The target was a bacterial YCII-related domain-containing protein, and the binder was an antibody Fv.

Target sequence: MAKAIKVSDLYSQPPGEFYLLYNLTMIIVLDRKITPEEFENAKEVYPDYIKTVVDTEKSVMAVGGEFHIDCEEALISQGSKLENLYGGGYRVSTKEVEYIAMSNFKPVLNKITYEVMDHEIRKKIYSLTKEYLEI

Starting binder sequence: VH: QVKLQQSGAEFVKAGASVKLSCKTSGYIFPDFYVHWVKQSPGQGLEWIGEIDIVAEVTNYNQKFKGKATLTVDKSSSTAYMHLNSLTSEDSAVYYCTSMLGKYNSWGQGTTVTVSS VL: DIELTQSPLSLPVSLGDQASISCTSSQSFVSSNGITRLHWYLQKPGQSPKLLIYTVSNRASGVPDRFSGSGSGTDFTLKISRVEAADLGIYFCSQRFKGLVTFGGGTKLEIK

A model of the two together, with the target as the first chain:
């Protein structure tokens, strides 16, 4: 079983340096359908795959970048609670929604799988991802 | 603290296939990618591709599409690279690596020697 | 595809010399958020490559301050202010842009 790690423990850098790292990643926070320009920017690292983190309570989504943790921190910085955040992805060529992210493993919150298994949460992730990312 | 342990040397005949392994351990970030790099005799490095060990998302160098196939076994945190239709040009040292900027870690390399 | 050209291919030095290694790209690869993912690695004889410099100028953990990286656009430089025996080996630059990774051809730093 993997050791539990707080999100804040993953960023053991001075606040200014941490802030610069976040500002240099291409993370887009959505409460509406993504624009074509934003969509291309979200594909910066992975041309056929967009990393996603969904806040199931606020119905907002952070997308893009190299790591799901960057999407999580973007949402937390805007007031999201860690317990409502679920990582996944969008495969551009097939328009498929994926429900797997290493950031989903949060043992302190009794979340012990990388794949989101709860059917109602998967349904919410699906609908938000399709609404905001399918263009 | 990320450790990448690669499988042992391979001595194979031309036309055969080989499956190389890269066992990962430790923590770095919630996301973990295994990149594969070929080092040809004479010291050149070529990026083969990458796989997200959790989501199984792959991304390949076009040159190696059809030659290399990247997979994972999530239960053992092991990444694999399958090389098919081997020729002498595939004789090289193959590395797996995390390539996470300041969290970079490399496996020890696996030598593949292809005989005619 | 972005090509990285390193210069020189071989750099013989005396211990204590300053060394300078060039990496030139065929095109700019600054991402839309301003990040240039240009990295430098050292591969010592019989070892795997190890990261020296990430994102142009940031030293990896444990890398002495006699190593410095600089550059912008298409031209990047790794400098070693005073070469030590432990610095000998092959230096590679690498880049990541639009989902692709490429390496320079390598520069062998060796004692004259």
């Amino acid at each position: 079983m993997a050791k539990a790690i707080k999100v804040s423990d993953l960023y053991s850098q001075p606040p200014g340096e941490f802030y610069l790292l976040y500002n240099l990643t291409m993370i887009i926070v959505l409460d509406r359908k993504i624009t074509p320009e934003e969509f291309e920017n979200a594909k910066e690292v992975y041309p056929d795959y967009i990393k996603t983190v969904v806040d199931t309570e606020k119905s907002v989504m952070a997308v893009g970048g190299e790591f799901h943790i960057d999407c999580e921190e973007a949402l937390i910085s805007q007031g999201s609670k860690l317990e409502n955040l679920y990582g996944g992805g969008y495969r551009v060529s097939t328009k498929e929604v994926e429900y797997i992210a290493m950031s989903n493993f949060k043992p302190v919150l009794n979340k012990i799988t990388y794949e989101v298994m709860d059917h109602e949460i998967r349904k919410k992730i699906y609908s938000l991802t399709k609404e905001y990312l399918e263009i | 603290q990320v450790k990448l342990q690669q499988s042992g040397a391979e001595f194979v005949k031309a036309g055969a296939s080989v499956k190389l392994s890269c066992k990962t351990s430790g923590y770095i970030f919630p996301d973990f990618y295994v990149h594969w790099v070929k080092q040809s005799p004479g010291q050149g490095l070529e990026w083969i591709g990458e796989i997200d060990i959790v989501a199984e998302v792959t991304n390949y160098n076009q040159k190696f599409k059809g030659k290399a196939t990247l997979t994972v076994d999530k239960s053992s945190s092991t990444a694999y690279m399958h090389l098919n239709s081997l020729t002498s040009e595939d004789s090289a040292v193959y590395y797996c690596t995390s390539m996470l900027g300041k969290y970079n870690s490399w496996g020890q390399g696996t030598t593949v020697t292809v005989s005619s | 595809d972005i090509e990285l050209t390193q210069s020189p291919l071989s750099l013989p030095v005396s211990l204590g010399d300053q060394a300078s290694i060039s990496c030139t790209s065929s095109q700019s690869f600054v991402s839309s958020n301003g990040i240039t993912r240009l990295h430098w690695y050292l591969q010592k004889p019989g070892q795997s490559p190890k990261l020296l410099i990430y994102t142009v100028s940031n030293r990896a953990s444990g890398v002495p301050d006699r190593f410095s990286g600089s550059g912008s656009g298409t031209d990047f430089t790794l400098k070693i202010s005073r070469v030590e025996a432990a610095d000998l080996g092959i230096y590679f630059c690498s880049q990541r842009f639009k989902g692709l990774v490429t390496f320079g051809g390598g520069t062998k730093l060796e004692i004259k």

All structures and rankings below came from computer models, so experiments could show different effects.

## Trial 1: HC p.Asp31Met with LC p.Asn33Val

Residues were counted sequentially along each chain, with HC for the VH chain and LC for the VL. This trial paired HC p.Asp31Met, in CDR-H1, with LC p.Asn33Val, in CDR-L1. The pair ranked lower than the parent sequence, which was therefore kept. The model had no trustworthy placement of the binder on the target before or after the edits, so no contact could be credited or blamed. Both edits swapped a polar side chain for a hydrophobic one, and that loss of polarity may have hurt. The trial could not say which position mattered more.

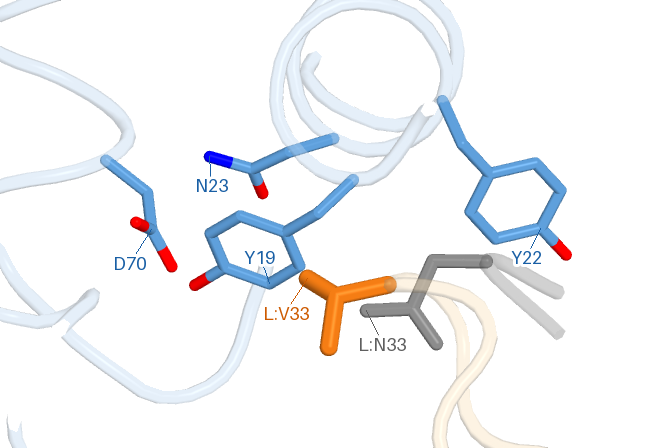
LC p.Asn33Val, with the old side chain in gray, the new one in orange, and target residues Tyr19, Tyr22, Asn23 and Asp70 in blue. Throughout, dashed lines are the polar contacts of just the one model drawn; a bond that most other predictions lack is treated as absent in the text.

## Trial 2: HC p.Phe32Lys

The next edit, HC p.Phe32Lys, replaced an aromatic side chain in CDR-H1 with a long, positively charged one. It ranked lower, and the parent sequence stayed as it was. Again neither version had a reliable pose, so the contacts were silent. A plausible inference is that this position preferred a hydrophobic group to a charged one. Because the edit was made alone, the drop at least belonged to position 32.

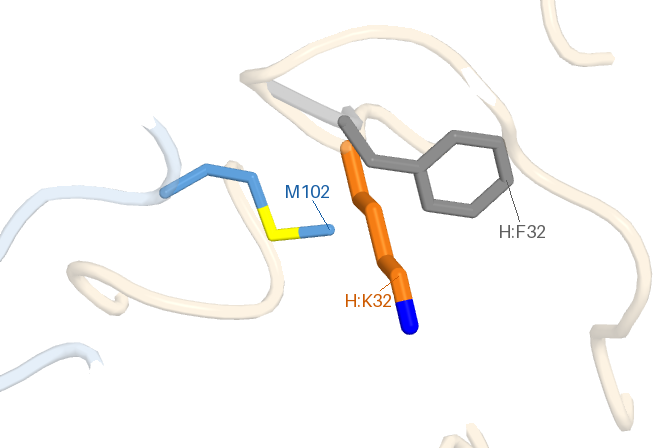
HC p.Phe32Lys, drawn with target residue Met102.

## Trial 3: HC p.Phe29Arg with HC p.Tyr33Phe

Two CDR-H1 edits were combined here. HC p.Phe29Arg exchanged an aromatic ring for a positive charge, while HC p.Tyr33Phe kept the ring and removed only its hydroxyl. Together they ranked lower than the parent sequence and were not carried forward. With no dependable pose on either side, the structure offered no explanation. The arginine was the more drastic change in chemistry, but this trial alone could not assign the loss to it.

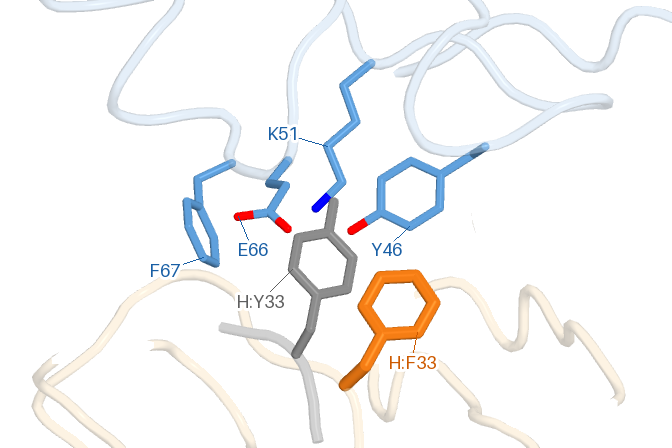
HC p.Tyr33Phe, drawn with target residues Tyr46, Lys51, Glu66 and Phe67.

## Trial 4: HC p.Glu50Tyr with LC p.Arg37Val

This trial removed one charge from each chain. HC p.Glu50Tyr, in CDR-H2, took away a negative charge, and LC p.Arg37Val, in CDR-L1, took away a positive one. The double edit ranked lower, leaving the parent sequence in place. No confident contacts existed for either residue before or after. Losing a useful charge was one possible cause, but the result did not show which of the two, if either, was useful.

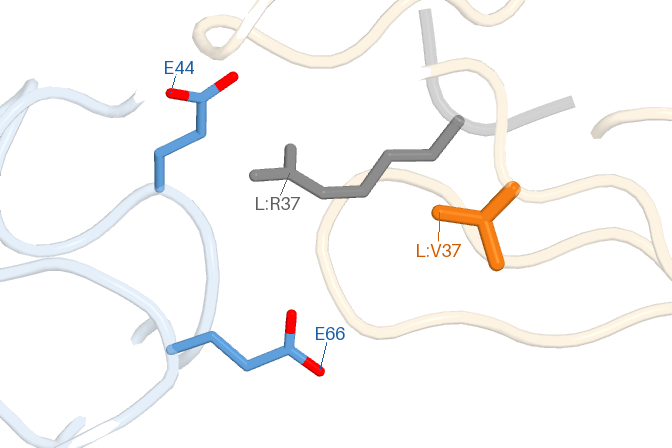
LC p.Arg37Val, drawn with target residues Glu44 and Glu66.

## Trial 5: HC p.Asp31Asn with LC p.Gly99Glu

HC p.Asp31Asn was a gentle edit in shape, since asparagine is close to aspartate in size but carries no charge. Its partner, LC p.Gly99Glu, put a bulky negative side chain where CDR-L3 had none. The combination ranked lower, and the parent sequence was retained. The poses were still too uncertain to read. Trial 1 had also removed the charge at HC 31 and also ranked lower, which hinted that the aspartate's charge was worth keeping. Both trials carried a second edit, so it remained a hint.

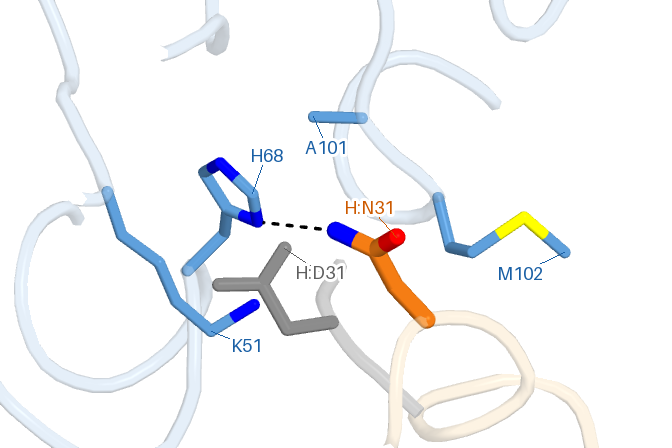
HC p.Asp31Asn, drawn with target residues Lys51, His68, Ala101 and Met102.

## Trial 6: LC p.Arg37Asp

Here LC p.Arg37Asp reversed the charge at a CDR-L1 position, with no other edit. It ranked lower than the parent sequence, so the arginine stayed. No trustworthy contact was available to explain why. Taken with the valine of trial 4, the result fitted a need for positive charge at LC 37, and this time no companion edit clouded the reading.

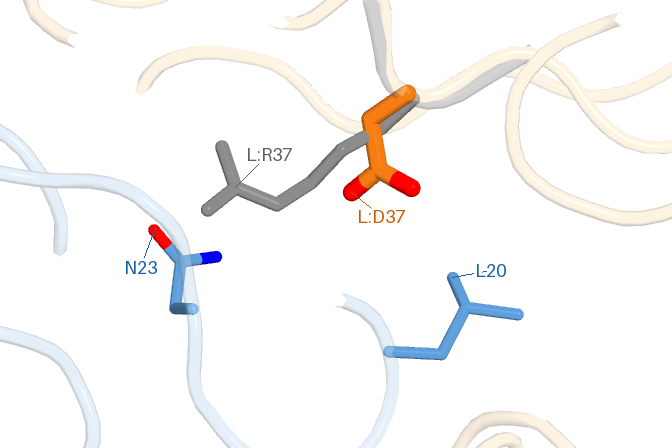
LC p.Arg37Asp, drawn with target residues Leu20 and Asn23.

## Trial 7: HC p.Asp31Val with LC p.Ser31His

HC p.Asp31Val placed a compact hydrophobic side chain in CDR-H1, and LC p.Ser31His placed a larger, ring-bearing one in CDR-L1. The pair ranked lower, and neither edit was adopted. The model still gave no firm pose. Methionine, asparagine and valine had now each replaced HC Asp31, and all three lacked its negative charge. That was the simplest common thread, although every one of these edits had travelled with another.

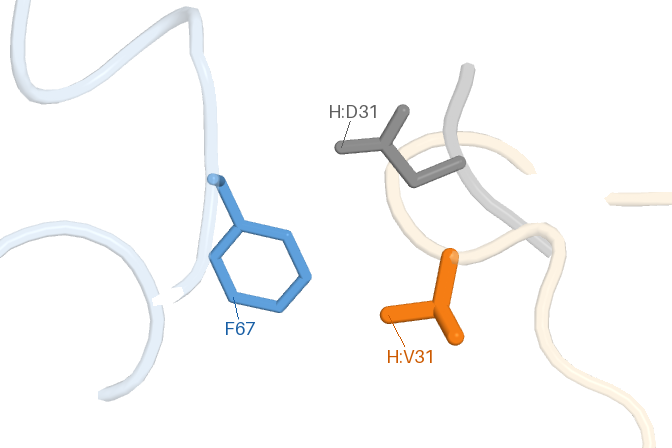
HC p.Asp31Val, drawn with target residue Phe67.

## Trial 8: HC p.Tyr33Phe

This trial took HC p.Tyr33Phe from trial 3 and tested it alone. It ranked level with the parent sequence, which was kept. There were no reliable contacts to compare, but the hydroxyl of HC Tyr33 appeared to be dispensable. The result also sharpened trial 3: since phenylalanine at HC 33 cost nothing noticeable by itself, the earlier drop more likely came from HC p.Phe29Arg, or from the two edits acting together.

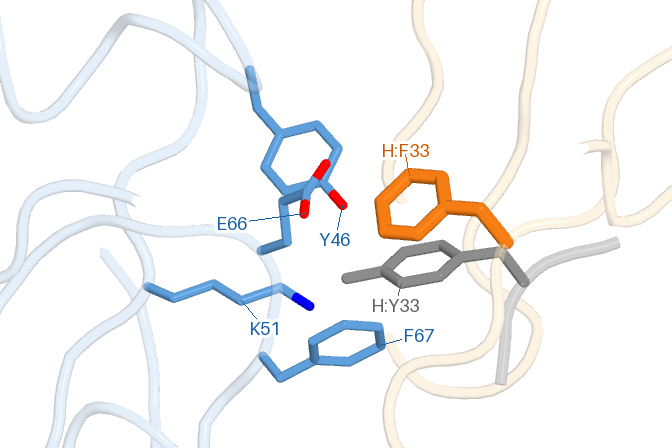
HC p.Tyr33Phe as a single edit, drawn with target residues Tyr46, Lys51, Glu66 and Phe67.

## Trial 9: HC p.Tyr33His with LC p.Tyr54Ile

HC p.Tyr33His kept a ring in CDR-H1 but made it smaller and more polar. LC p.Tyr54Ile swapped an aromatic framework residue for an aliphatic one. Together they ranked far higher, and both entered the parent sequence. The new histidine now had readable contacts: it hydrogen-bonded to the target's Lys51 and packed against Phe67. LC Ile54 had no steady contact with the target. Histidine can combine polar and ring contacts, which may have suited this spot, but the two edits were never separated and the credit stayed shared.

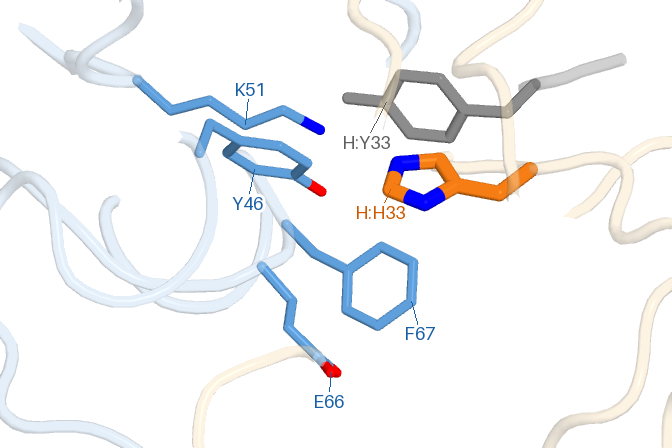
HC p.Tyr33His, drawn with target residues Tyr46, Lys51, Glu66 and Phe67.

## Trial 10: HC p.Lys102Pro

HC p.Lys102Pro replaced a long, charged CDR-H3 side chain with a compact, nonpolar one. It ranked higher, so proline was carried forward. The lysine had only grazed the target's Pro15 and Gly16, whereas the proline packed against Tyr22 and Phe67. A nonpolar residue plausibly suited those aromatic neighbors better than a charged one.

The binder also shifted on the target. HC His33 gained a hydrogen bond to Tyr46, and LC Ser32 packed against Met26. In exchange, HC Ile53 lost its packing on Met102, LC Arg37 lost Tyr22, and LC Lys98 lost Glu44. HC Glu50 also came close to the target's Glu66, an unfavorable pairing of like charges.

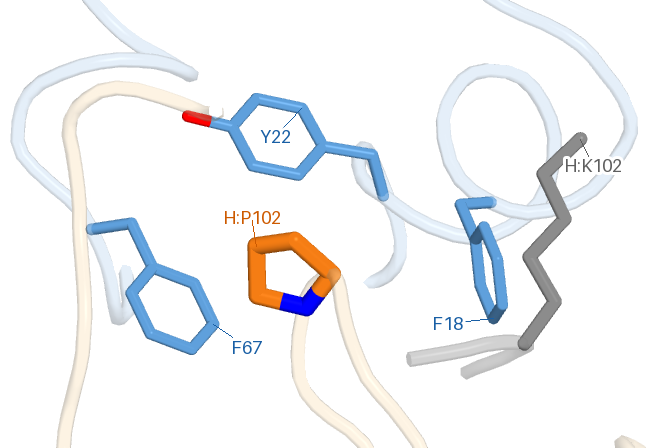
HC p.Lys102Pro, drawn with target residues Phe18, Tyr22 and Phe67.

## Trial 11: HC p.Asp52Asn with LC p.Ser32Ile

HC p.Asp52Asn neutralized an acid in CDR-H2, while LC p.Ser32Ile made a small polar CDR-L1 residue larger and greasy. The pair ranked far lower, and the parent sequence was unchanged. Before the edits, HC Asp52 formed a salt bridge with the target's Lys51, and LC Ser32 packed against Met26. Afterward the model no longer held a confident pose. Asparagine cannot form that salt bridge, which was a likely contributor, but the isoleucine could have done harm as well.

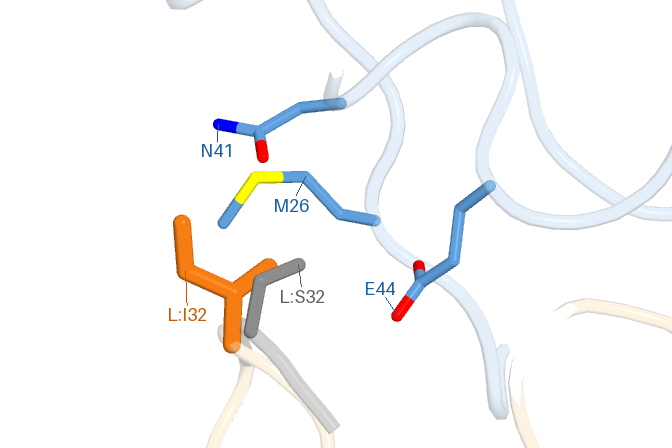
LC p.Ser32Ile, drawn with target residues Met26, Asn41 and Glu44.

## Trial 12: HC p.Tyr27Asp with HC p.Ile53Asn

Both edits put polar side chains in place of hydrophobic ones: HC p.Tyr27Asp in CDR-H1 and HC p.Ile53Asn in CDR-H2. They ranked far lower and were dropped. HC Tyr27 had packed against the target's Met102, and HC Ile53 had brushed the same residue. Asp27 only skimmed Ser12, and Asn53 found no lasting partner.

Elsewhere, HC Asn59 lost its side-chain hydrogen bond to the backbone of Val45. HC Tyr103 gained packing on Gln13, and the LC Asn33 side chain gained a hydrogen bond to the backbone of Leu24, yet these did not rescue the ranking. Met102 probably favored hydrophobic company, though the share of each edit was unknown.

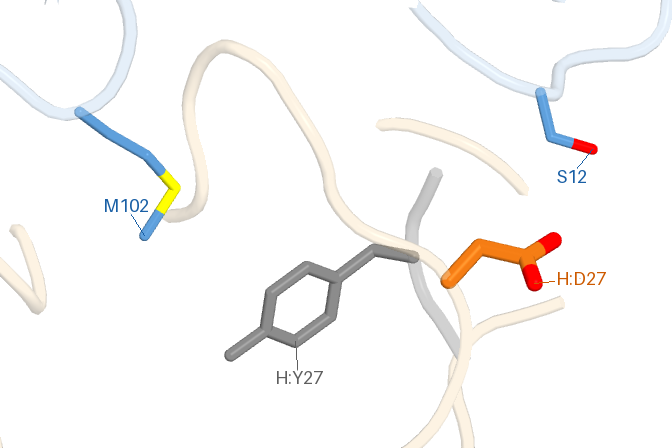
HC p.Tyr27Asp, drawn with target residues Ser12 and Met102.

## Trial 13: HC p.Gly101Asn with LC p.Ser31Gly

HC p.Gly101Asn gave a bare CDR-H3 position a polar side chain, and LC p.Ser31Gly stripped one from CDR-L1. The pair ranked higher, and both edits joined the parent sequence. Their own contacts explained little. Position HC 101 went from grazing Phe67 to grazing Leu21, and LC 31 kept a faint touch on Glu44 while losing one on Leu24.

The clearer gains lay nearby: the backbone of HC Asp31 hydrogen-bonded to Tyr22, and the side chain of LC Asn33 bonded to the backbone of Leu24. The benefit may therefore have been indirect, and it could not be divided between the edits.

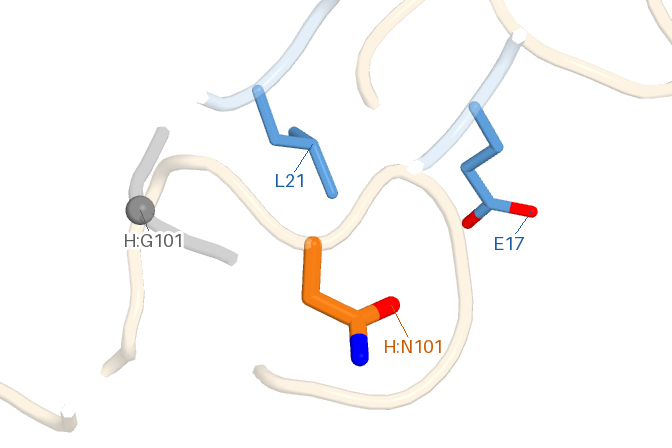
HC p.Gly101Asn, drawn with target residues Glu17 and Leu21.

## Trial 14: HC p.Val54Trp with LC p.Arg37Trp

Two tryptophans were introduced, HC p.Val54Trp in CDR-H2 and LC p.Arg37Trp in CDR-L1. The double edit ranked far lower and was rejected. HC Val54 had packed among the target's Ile100, Ala101, Met102 and Tyr114. LC Arg37 had packed on Leu24 and formed a salt bridge with Glu66. With both replaced, the confident pose was gone. Tryptophan was probably too large for the valine's site and could not replace the arginine's charge, but the two effects were not separated.

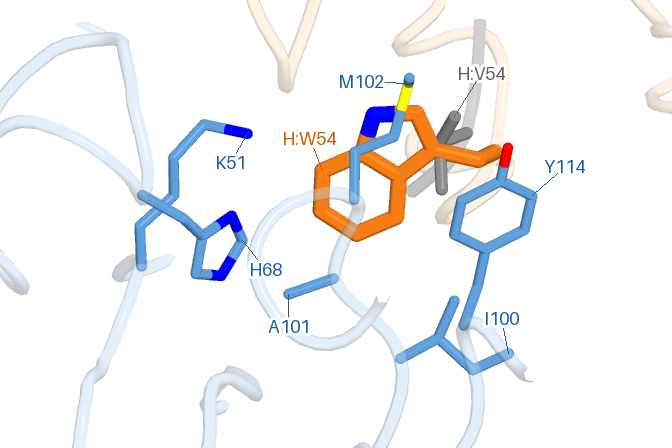
HC p.Val54Trp, drawn with target residues Lys51, His68, Ile100, Ala101, Met102 and Tyr114.

## Trial 15: HC p.Phe29Ile with HC p.Ala55Ile

HC p.Phe29Ile traded an aromatic side chain in CDR-H1 for an aliphatic one, and HC p.Ala55Ile enlarged a small residue in CDR-H2. They ranked far lower, so the parent sequence stood. The contact list did not account for so large a fall. Position HC 29 still packed on Phe18 and Tyr22, and Ile55 packed on Tyr49 and Ile100, where alanine had made only light contact.

HC Pro30 and HC His33 even gained contacts, while the HC Asp31 backbone lost its bond to Tyr22 and HC Val54 lost Ala101. Loss of the aromatic ring at HC 29 was one cause consistent with trial 3, but crowding at HC 55 was equally possible.

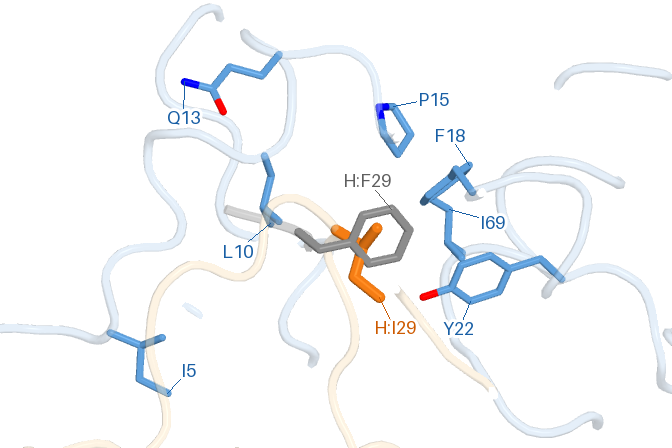
HC p.Phe29Ile, drawn with target residues Ile5, Leu10, Gln13, Pro15, Phe18, Tyr22 and Ile69.

## Trial 16: HC p.Val54Ile

HC p.Val54Ile made a CDR-H2 side chain only slightly larger and kept it aliphatic. It ranked about level with the parent sequence, which was not replaced. Isoleucine packed against the same four target residues as valine: Ile100, Ala101, Met102 and Tyr114. HC Pro30 also gained packing on Phe18, without a visible benefit in rank. The similar chemistry and unchanged contacts fitted the even result.

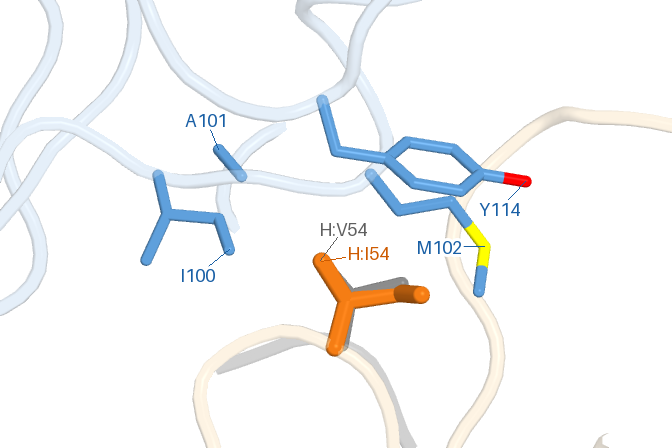
HC p.Val54Ile, drawn with target residues Ile100, Ala101, Met102 and Tyr114.

## The final sequence and its lessons

The overall best was the parent sequence left by trial 13, carrying HC p.Tyr33His, p.Gly101Asn and p.Lys102Pro with LC p.Ser31Gly and p.Tyr54Ile. It ranked far higher than the starting binder, and its modelled pose was confident.

Final binder sequence: VH: QVKLQQSGAEFVKAGASVKLSCKTSGYIFPDFHVHWVKQSPGQGLEWIGEIDIVAEVTNYNQKFKGKATLTVDKSSSTAYMHLNSLTSEDSAVYYCTSMLNPYNSWGQGTTVTVSS VL: DIELTQSPLSLPVSLGDQASISCTSSQSFVGSNGITRLHWYLQKPGQSPKLLIITVSNRASGVPDRFSGSGSGTDFTLKISRVEAADLGIYFCSQRFKGLVTFGGGTKLEIK

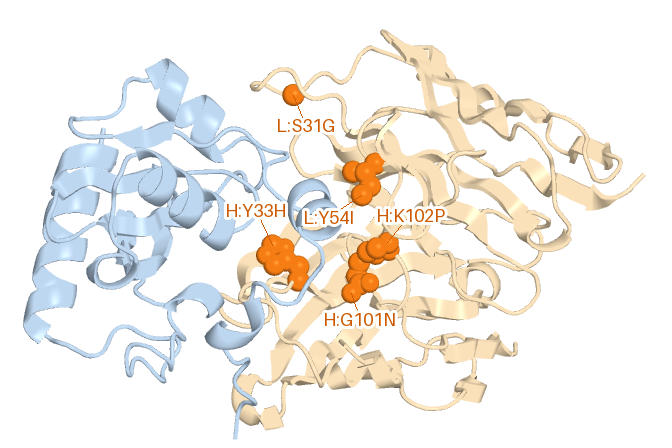
The whole final complex, with the target in pale blue, the binder in pale orange, and side chains that differ from the start as orange spheres.

The predictions favored a CDR-H1 that was largely aromatic. HC Phe29 packed on the target's Phe18 and Tyr22, and both replacements ranked lower, though always with a companion edit. HC Phe32 packed on Met102, and lysine there ranked lower on its own. HC His33 contacted Tyr46, Lys51, Glu66 and Phe67, but its gain was shared with LC Ile54. HC Asp31 seemed worth keeping, with the doubt that it was never tested alone.

In CDR-H2, the models favored an acid at HC 52 to pair with Lys51, and a modest aliphatic residue at HC 54. Valine and isoleucine ranked level there, while tryptophan fell in a double edit. Hydrophobic residues at HC 27 and HC 53 appeared to suit Met102. In CDR-H3, proline at HC 102 earned its gain alone, yet it had no notable contact in the final pose, so its role may be indirect.

On the light chain, a positive charge at LC 37 had the best support. It faced Glu66, and aspartate ranked lower there as a single edit. LC Arg96 also formed a salt bridge with Glu66 but was never varied. Small polar residues at LC 32 and LC 33 bonded to Glu44 and to the backbone of Leu24, and hydrophobic replacements fell in paired trials.

The predictions therefore advised against losing charges that face Lys51 or Glu66, placing polar groups against Met102, and forcing bulk into the site of HC Val54. HC Glu50, still close to the like-charged Glu66, remained an open question, because its only edit came paired with the loss of LC Arg37.